A binder for this site on an Inovirus Gp2 family protein has to handle two kinds of chemistry at once. The surface is mostly helical, and it sets acidic and basic side chains right beside greasy ones. Covering the nonpolar parts risks cutting the charges off from water without giving them a partner.

The target sequence: MKKRNWTPDWFLKSVLDMHINAMVNRYSCLRVIRLDLFYQKNTFKYHHPDHRQMESDVRHLMDEMMSIPAVVGYFWVIEWTEDHLFHAHVAFWLDGNKTQKPFFWMEKVGECWRAITEHDGCYYRCEYKTNYEADINMPVHYNDPVSINNMQQVLLYMTKIEQKNTLLLHGCNEVPNRSLSGRPRQLSGLRPTADTYLA

The starting binder, a nanobody (VHH): QVQLVESGGGLVQAGGSLRLSCAASGSIFRVGRMGWYRQAPGKQREVVATSSSRGSTDYADSVKGRFTISRDNDKNTVDLQMNNLKPEDTADYYCRALGWNSDGNFGAYWGQGTQVTVSS

Predicted starting complex, target first:
């Protein structure tokens, strides 16, 4: 395999992995979408001297997207480069039982981003390419370790130490507890007792 | 059709107070962040204060401690209490609401504005 030219930050990877585990424990099927969020050059927001403009707009995007029932989670990071200045990598989880249309929802995120930023913002959809090691289009199932590992690899780039300037600016949603009134899940390779699900 | 109706502007002496009110009506089915913007003559429109539907508020530094935003989610109204007004607060004040319409499109909606003039 080709060596990566970036390094995961192990604390941020631990935060992401804990969040992924919470998501798959709550939802039986998930779809993941990924976008990169920027400001257009020659705007005040693009030249803002610190991360606060980008963080505020990203947090507003999370609020608005989470108002949609099909959108069930998020994770974001903020980075800086000489070419883009402050920008964000964002991920959203979709409830796979409510939607299987990742491109439609990526465009809704973009629509929301442009409105929030008063059209100073732009976005890039992060789509699968055949030379990628992991497939963002693979649905994630709570009982399928291959699909969970694939999602972890898709999102690993968000944890890179590069371009974060030691601030590790990130955020994710709180994940609600799974309802105990529903049918118990069966774990791979085990038959859980009723006490395991009734806790 | 989405409509935002502002009220409460007018002329006031420096040190005085005004309360602006805005009501959103029409086809916004998931009203998101609401807030107040202002534009002085020859200047760009700037944010004054915003409130999320969950009660999170943000203020411009120039108004912190003097202005208070409040929101009623049941009526889709947002109010701005403006105290200790200064001549530099003179501007047209606009209500803005973000939201999802019944077609599933996200938009920003603006009121027509209300003038605030602070005399010294």
């Amino acid at each position: 395999m080709k060596k990566r030219n970036w390094t995961p930050d192990w604390f941020l990877k631990s935060v992401l992995d804990m969040h992924i585990n919470a998501m798959v424990n709550r939802y039986s099927c998930l779809r993941v979408i990924r976008l990169d969020l920027f400001y257009q050059k020659n705007t005040f927001k693009y030249h803002h001297p610190d991360h606060r403009q980008m963080e505020s707009d990203v947090r507003h995007l999370m609020d608005e997207m989470m108002s949609i029932p099909a959108v069930v989670g998020y994770f974001w990071v903020i980075e800086w480069t000489e070419d883009h200045l402050f920008h964000a990598h964002v991920a959203f989880w979709l409830d796979g039982n409510k939607t299987q249309k990742p491109f439609f929802w990526m465009e809704k995120v973009g629509e929301c981003w442009r409105a929030i930023t008063e059209h100073d913002g732009c976005y890039y959809r992060c789509e699968y390419k055949t030379n990628y090691e992991a497939d963002i289009n693979m649905p994630v199932h709570y009982n399928d370790p291959v699909s969970i590992n694939n999602m972890q690899q898709v999102l690993l780039y968000m944890t890179k130490i590069e371009q974060k300037n030691t601030l590790l600016l990130h955020g994710c949603n709180e994940v609600p507890n799974r309802s105990l009134s529903g049918r118990p899940r069966q774990l791979s390779g085990l038959r859980p007792t009723a006490d395991t699900y009734l806790a | 059709q989405v409509q935002l109706v502002e009220s409460g502007g007018g002329l006031v002496q420096a040190g005085g107070s005004l309360r602006l009110s805005c009501a959103a009506s029409g086809s916004i089915f998931r009203v998101g962040r609401m807030g107040w913007y202002r534009q002085a003559p020859g200047k760009q429109r700037e944010v004054v204060a915003t409130s999320s539907s969950r009660g999170s508020t943000d203020y411009a530094d120039s108004v912190k401690g003097r202005f208070t935003i409040s929101r009623d989610n049941d009526k889709n109204t947002v109010d701005l209490q403006m105290n200790n007004l200064k001549p530099e607060d003179t501007a047209d004040y606009y209500c803005r609401a973000l939201g999802w319409n019944s077609d599933g499109n996200f938009g920003a909606y603006w009121g027509q504005g209300t003038q605030v003039t602070v005399s010294s």

Every structure and binding outcome here comes from computation, not experiment. Each round makes one mutation in the nanobody and compares it with the parent sequence, the best design so far. Residues are numbered sequentially along each chain, not by an antibody scheme.

## Round 1: Phe106 in CDR3

Assume F106R is introduced. Is binding expected to drop?

Prediction: Yes, sharply. Phe106 lies against the target's Glu64, Glu111, Cys112 and Ala115, and its backbone hydrogen-bonds to Glu111. With arginine, the complex cannot be modelled reliably. Despite the nearby glutamates, a charge probably sits poorly over the cysteine and alanine. Phe106 stays.

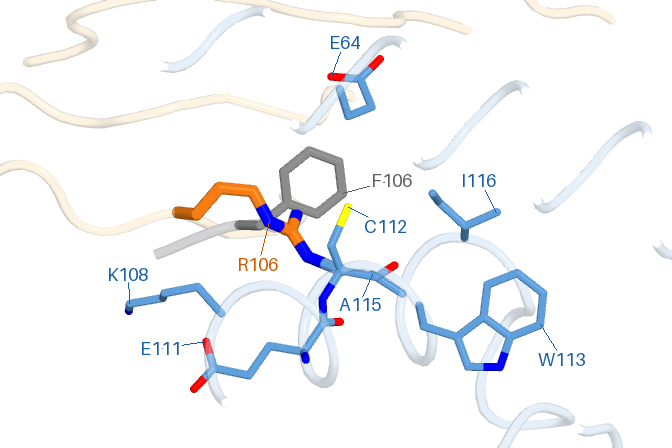
F106R, with the old side chain in gray, the new in orange and target residues, including Glu64, Glu111, Cys112 and Ala115, in blue. Each close-up shows one of several predicted models, with close polar atoms joined by dashes; the text counts only contacts that most of the models share.

## Round 2: Arg33 in CDR1

Where does R33Y belong: stronger binder, weaker binder or no change?

Prediction: Weaker binder. Arg33 rests against the target's His60, forms a salt bridge with Asp63 and hydrogen-bonds through its backbone to Glu64. Tyrosine yields no dependable structure, but losing a positive charge beside these acids is a plausible cause. The parent is unchanged.

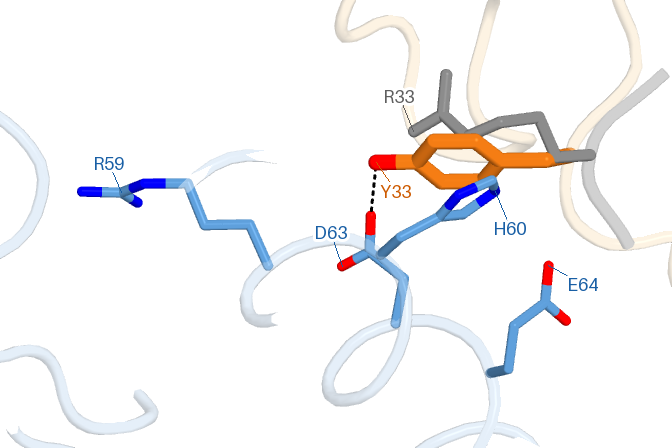
R33Y beside the target's His60, Asp63 and Glu64.

## Round 3: Asn105 in CDR3

Does N105D cost us anything in binding?

Prediction: No, it brings a large gain. Asn105 hydrogen-bonds to the target's Lys108, and the similarly shaped aspartate turns that link into a salt bridge. The pairing seems to outweigh both the like charge of nearby target Glu111 and a lost contact between binder Trp100 and target Met65. N105D joins the parent sequence.

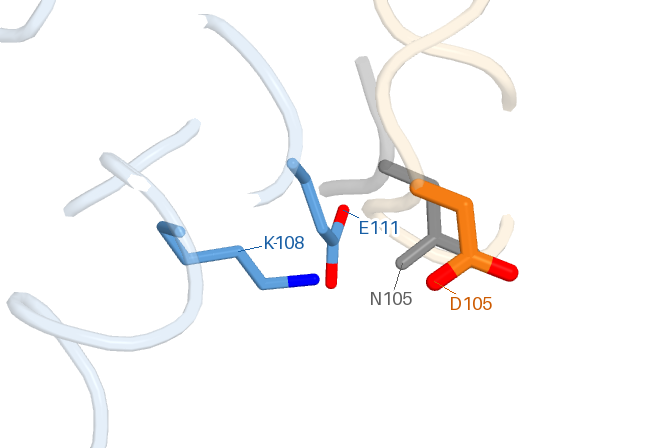
N105D with the target's Lys108 and Glu111.

## Round 4: Arg33 in CDR1

Does R33K improve binding, or is it a liability?

Prediction: Neither; it is about neutral. Lysine keeps the contacts with target His60 and Glu64 but drops the salt bridge to Asp63. The nanobody shifts, and its Asp58 loses a hydrogen bond to target His60. Meanwhile, binder Phe29 reaches target Ile68, and binder Arg96 trades a hydrogen bond to target Ala115 for a salt bridge with Glu118. Gains and losses may simply balance, and Arg33 stays.

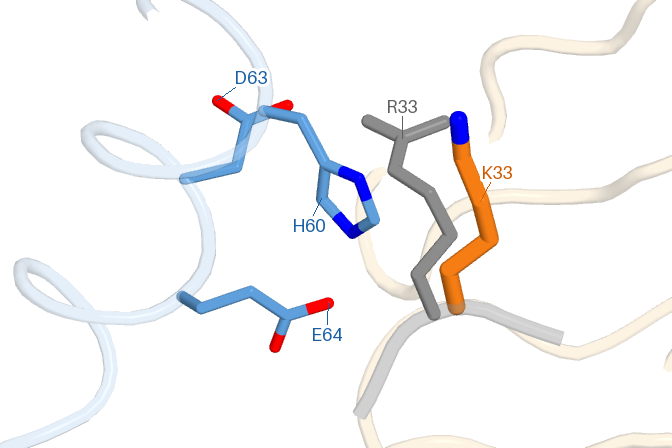
R33K near the target's His60, Asp63 and Glu64.

## Round 5: Gly32 in CDR1

True or false: relative to the parent sequence, G32S would favor binding.

Prediction: False; it would strongly disfavor binding. Gly32 only grazes the target's Glu64, yet serine leaves the binding arrangement uncertain. Contacts do not explain this. There may be no room for a side chain, or the loop may need a backbone shape that glycine adopts most easily. Glycine is kept.

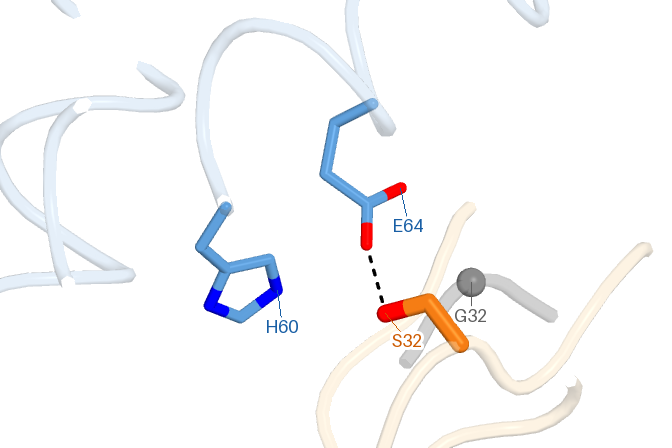
G32S near the target's His60 and Glu64.

## Round 6: Arg33 in CDR1

Suppose we make R33S. Should we expect binding to fall?

Prediction: Yes, by a lot. Serine hydrogen-bonds to target His60 but gives up the salt bridge with Asp63, and binder Asp58 loses its own bond to His60. New contacts from binder Ser52 and Arg54 do not rescue it. Since lysine is tolerated while tyrosine and serine are not, the position appears to want a long, positive side chain. Arg33 remains.

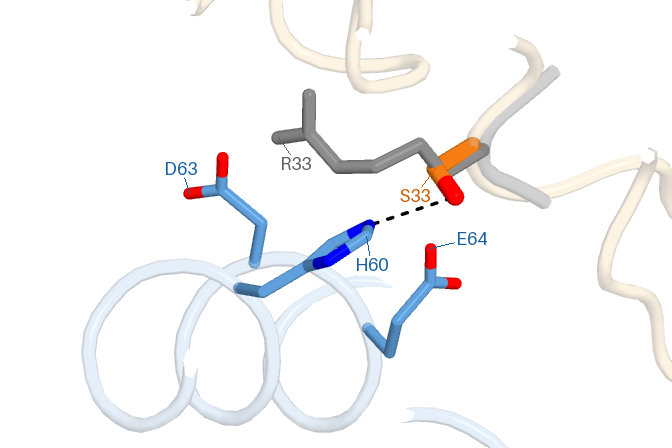
R33S with the target's His60, Asp63 and Glu64.

## Round 7: Phe106 in CDR3

Is F106V a stronger binder, a weaker one or no different?

Prediction: A stronger binder. Valine still touches the target's Glu111 and Cys112, though it gives up Glu64, Ala115 and the backbone hydrogen bond. Over in CDR2, binder Arg54 gains contact with target Met66 and Asp63, including a salt bridge that this round's parent lacks. A compact nonpolar group may let the whole nanobody settle better. F106V is carried forward.

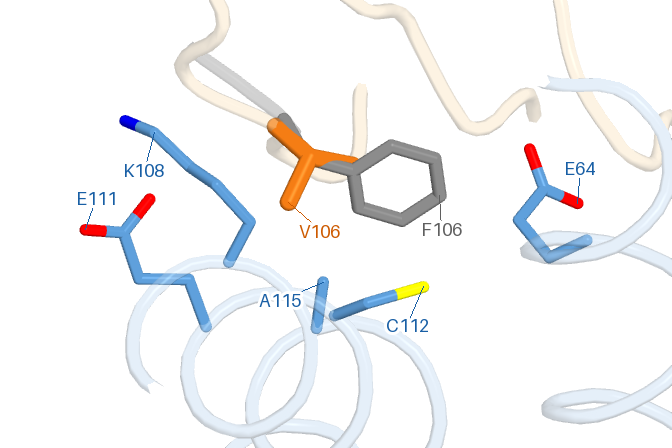
F106V among the target's Glu64, Glu111, Cys112 and Ala115.

## Round 8: Ser56 in CDR2

Is there a binding price to pay for S56N?

Prediction: No, binding holds about level. Ser56 just brushes the target's Asp63, whereas asparagine leans on it and forms a hydrogen bond. That bond may merely replace one to water, at an aspartate that already has arginine partners. The mutation is not adopted.

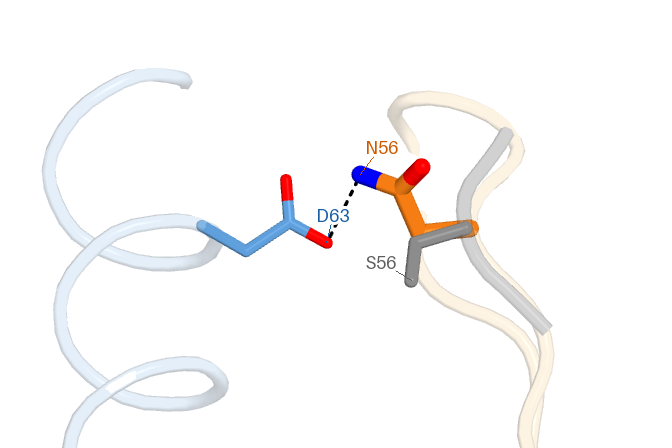
S56N next to the target's Asp63.

## Round 9: Gly107 in CDR3

Is G107Y a help to binding or a liability?

Prediction: Neither, to any clear degree. Glycine and tyrosine both make only glancing contact with the target's Ala115, so the ring seems to find little to cover. Binder Trp100 loses a contact with target Met65, which comes and goes between models, at no evident cost. Gly107 stays.

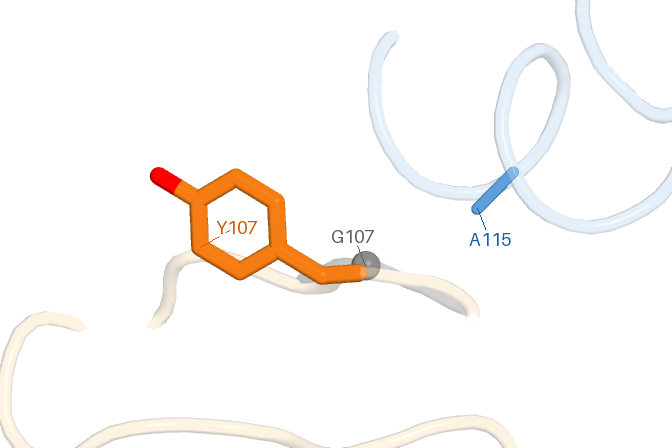
G107Y near the target's Ala115.

## Round 10: Leu98 in CDR3

True or false: L98R would bind better than the parent sequence.

Prediction: False; it would bind far worse. Leu98 nestles against the target's Glu64, Ala115 and Ile116. The arginine version has no trustworthy modelled complex. Its long, charged side chain likely clashes with this largely nonpolar spot, even with a glutamate alongside. Leucine is retained.

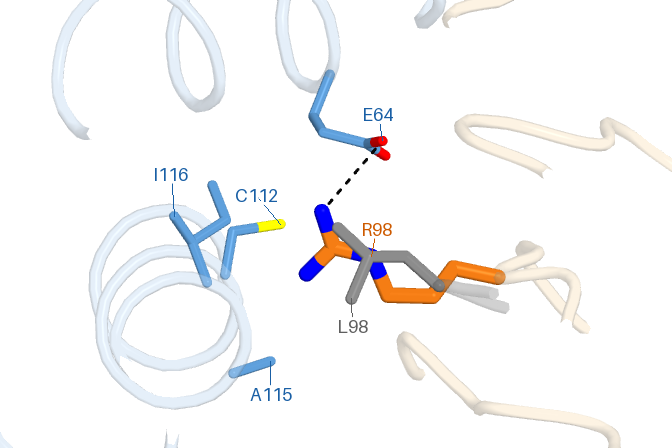
L98R among the target's Glu64, Cys112, Ala115 and Ile116.

## Round 11: Leu98 in CDR3

If L98T goes in, is binding expected to drop?

Prediction: Yes, steeply. Again the model cannot place the nanobody with confidence. Threonine is uncharged, but shorter and more polar than leucine. Together with arginine, it suggests that target Ala115 and Ile116 need a well-fitting hydrophobic partner. The parent stands.

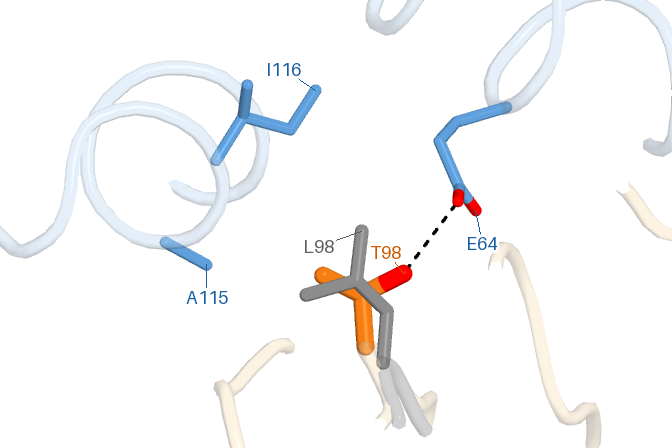
L98T with the target's Glu64, Ala115 and Ile116.

## Round 12: Arg54 in CDR2

Which bin takes R54N: stronger, weaker or unchanged binding?

Prediction: Weaker. Arg54 lies along the target's Asp63, Met66 and Ser67 and forms a salt bridge with Asp63, which asparagine hardly reaches. Binder Arg96 and Trp110 pick up contacts with target Ile116 and Glu118, respectively, but these apparently cannot replace the lost length and charge. Arg54 is kept.

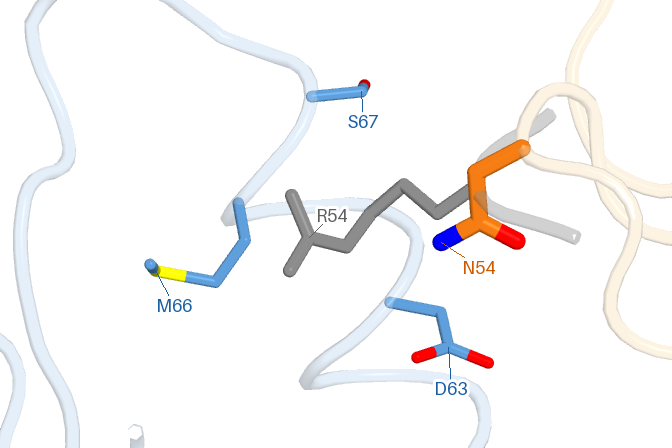
R54N beside the target's Asp63, Met66 and Ser67.

## Round 13: Val106 in CDR3

Does V106Y cost us any binding?

Prediction: Yes, some is lost. Tyrosine restores the contacts phenylalanine had and adds a hydrogen bond to target Glu64. However, binder Arg54, Leu98 and Trp100 lose touch with target Ser67, Glu64 and Met65, respectively. As with phenylalanine and perhaps arginine, bulk here seems to hinder the rest of the interface. Valine stays.

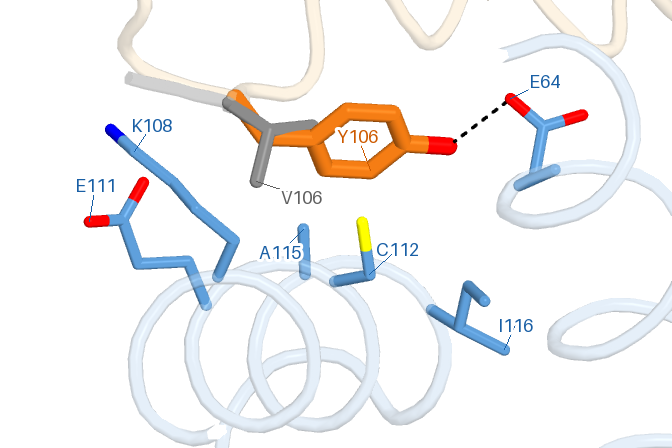
V106Y among the target's Glu64, Glu111, Cys112 and Ala115.

## Round 14: Ser102 in CDR3

Does S102A help binding or hurt it?

Prediction: Neither; binding is about the same. Serine has no lasting contact with the target, and nor does alanine, so the hydroxyl appears dispensable. The parent is unchanged.

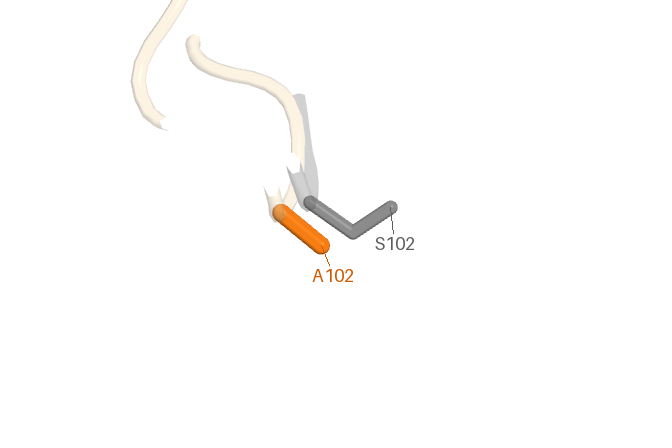
S102A, with no target residue close enough to be drawn.

## Round 15: Trp100 in CDR3

True or false: W100F would favor binding over the parent sequence.

Prediction: False; it would disfavor binding. Trp100 covers the target's Met65, Ile68 and Cys112 and hydrogen-bonds to Glu64. Phenylalanine retains only Ile68. Tryptophan's broader ring system and its NH donor probably both suit this mixed patch, so it is retained.

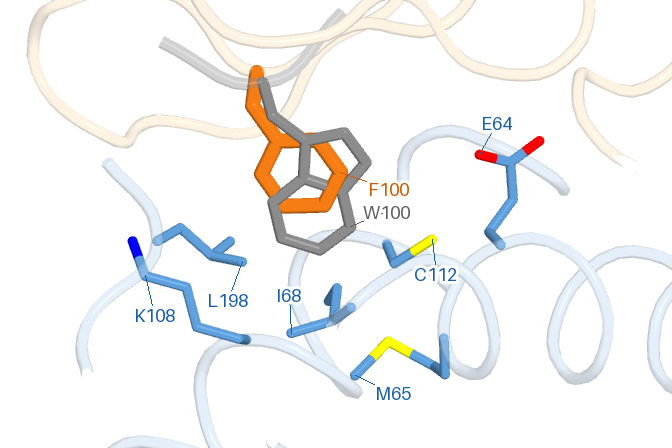
W100F with the target's Glu64, Met65, Ile68 and Cys112.

## Round 16: Gly104 in CDR3

Assume we introduce G104F. Is binding expected to weaken?

Prediction: No, it strengthens. Gly104 offers only a backbone hydrogen bond to the target's Lys108. Phenylalanine gives that up and fits against target Ile68, Trp105, Lys108 and the target's own Phe104. Burying this hydrophobic, partly aromatic surface is the likely benefit. G104F enters the parent sequence.

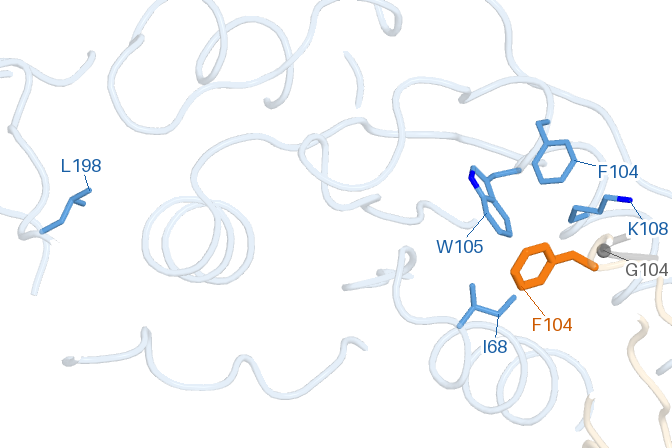
G104F against the target's Ile68, Phe104, Trp105 and Lys108.

## Round 17: Asp58 in CDR2

How does D58N sort: stronger binder, weaker binder or no change?

Prediction: Weaker binder. Asp58 hydrogen-bonds to the target's His60, while asparagine holds no stable contact. Binder Arg54 also lets go of target Met66, and the two Phe104 rings part. The charged carboxylate is probably the better partner for histidine, and it stays.

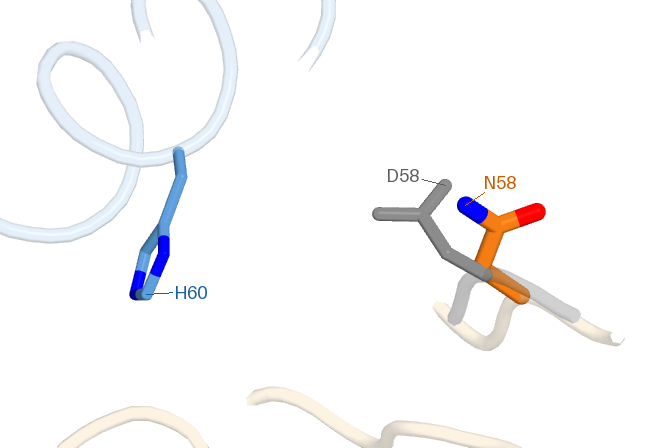
D58N near the target's His60.

## What this target wants

The best design carries G104F, N105D and F106V. It is predicted to bind far better than the start, with a confidently modelled interface.

Its sequence: QVQLVESGGGLVQAGGSLRLSCAASGSIFRVGRMGWYRQAPGKQREVVATSSSRGSTDYADSVKGRFTISRDNDKNTVDLQMNNLKPEDTADYYCRALGWNSDFDVGAYWGQGTQVTVSS

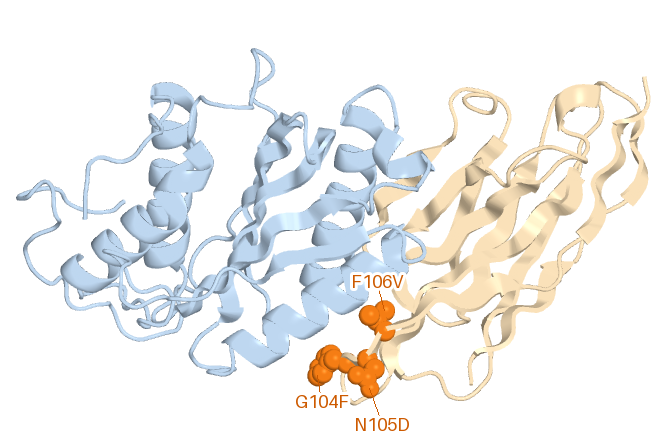
The final complex, with the target in pale blue, the binder in pale orange and side chains that differ from the start as orange spheres.

In CDR3, the predictions favor nonpolar side chains sized to their spots: Leu98 over target Ala115, Trp100 across Ile68 and Cys112, an aromatic at binder position 104 by target Phe104 and Trp105, and a compact valine at 106. Among these, an aspartate at binder position 105 pairs with target Lys108.

Around target His60 and Asp63, they favor charge: arginine or lysine at binder position 33, arginine at 54 and aspartate at 58. In the final model, the binder's framework also sets Gln44 against target Phe44 and pairs Asp61 with target Arg52, though neither position is tested.

The predictions argue against polar or charged replacements for binder Leu98, bulk at 106, a smaller ring at 100, serine in place of Gly32, and neutralizing 33, 54 or 58. The changes tried at 56, 102 and 107 make little computed difference.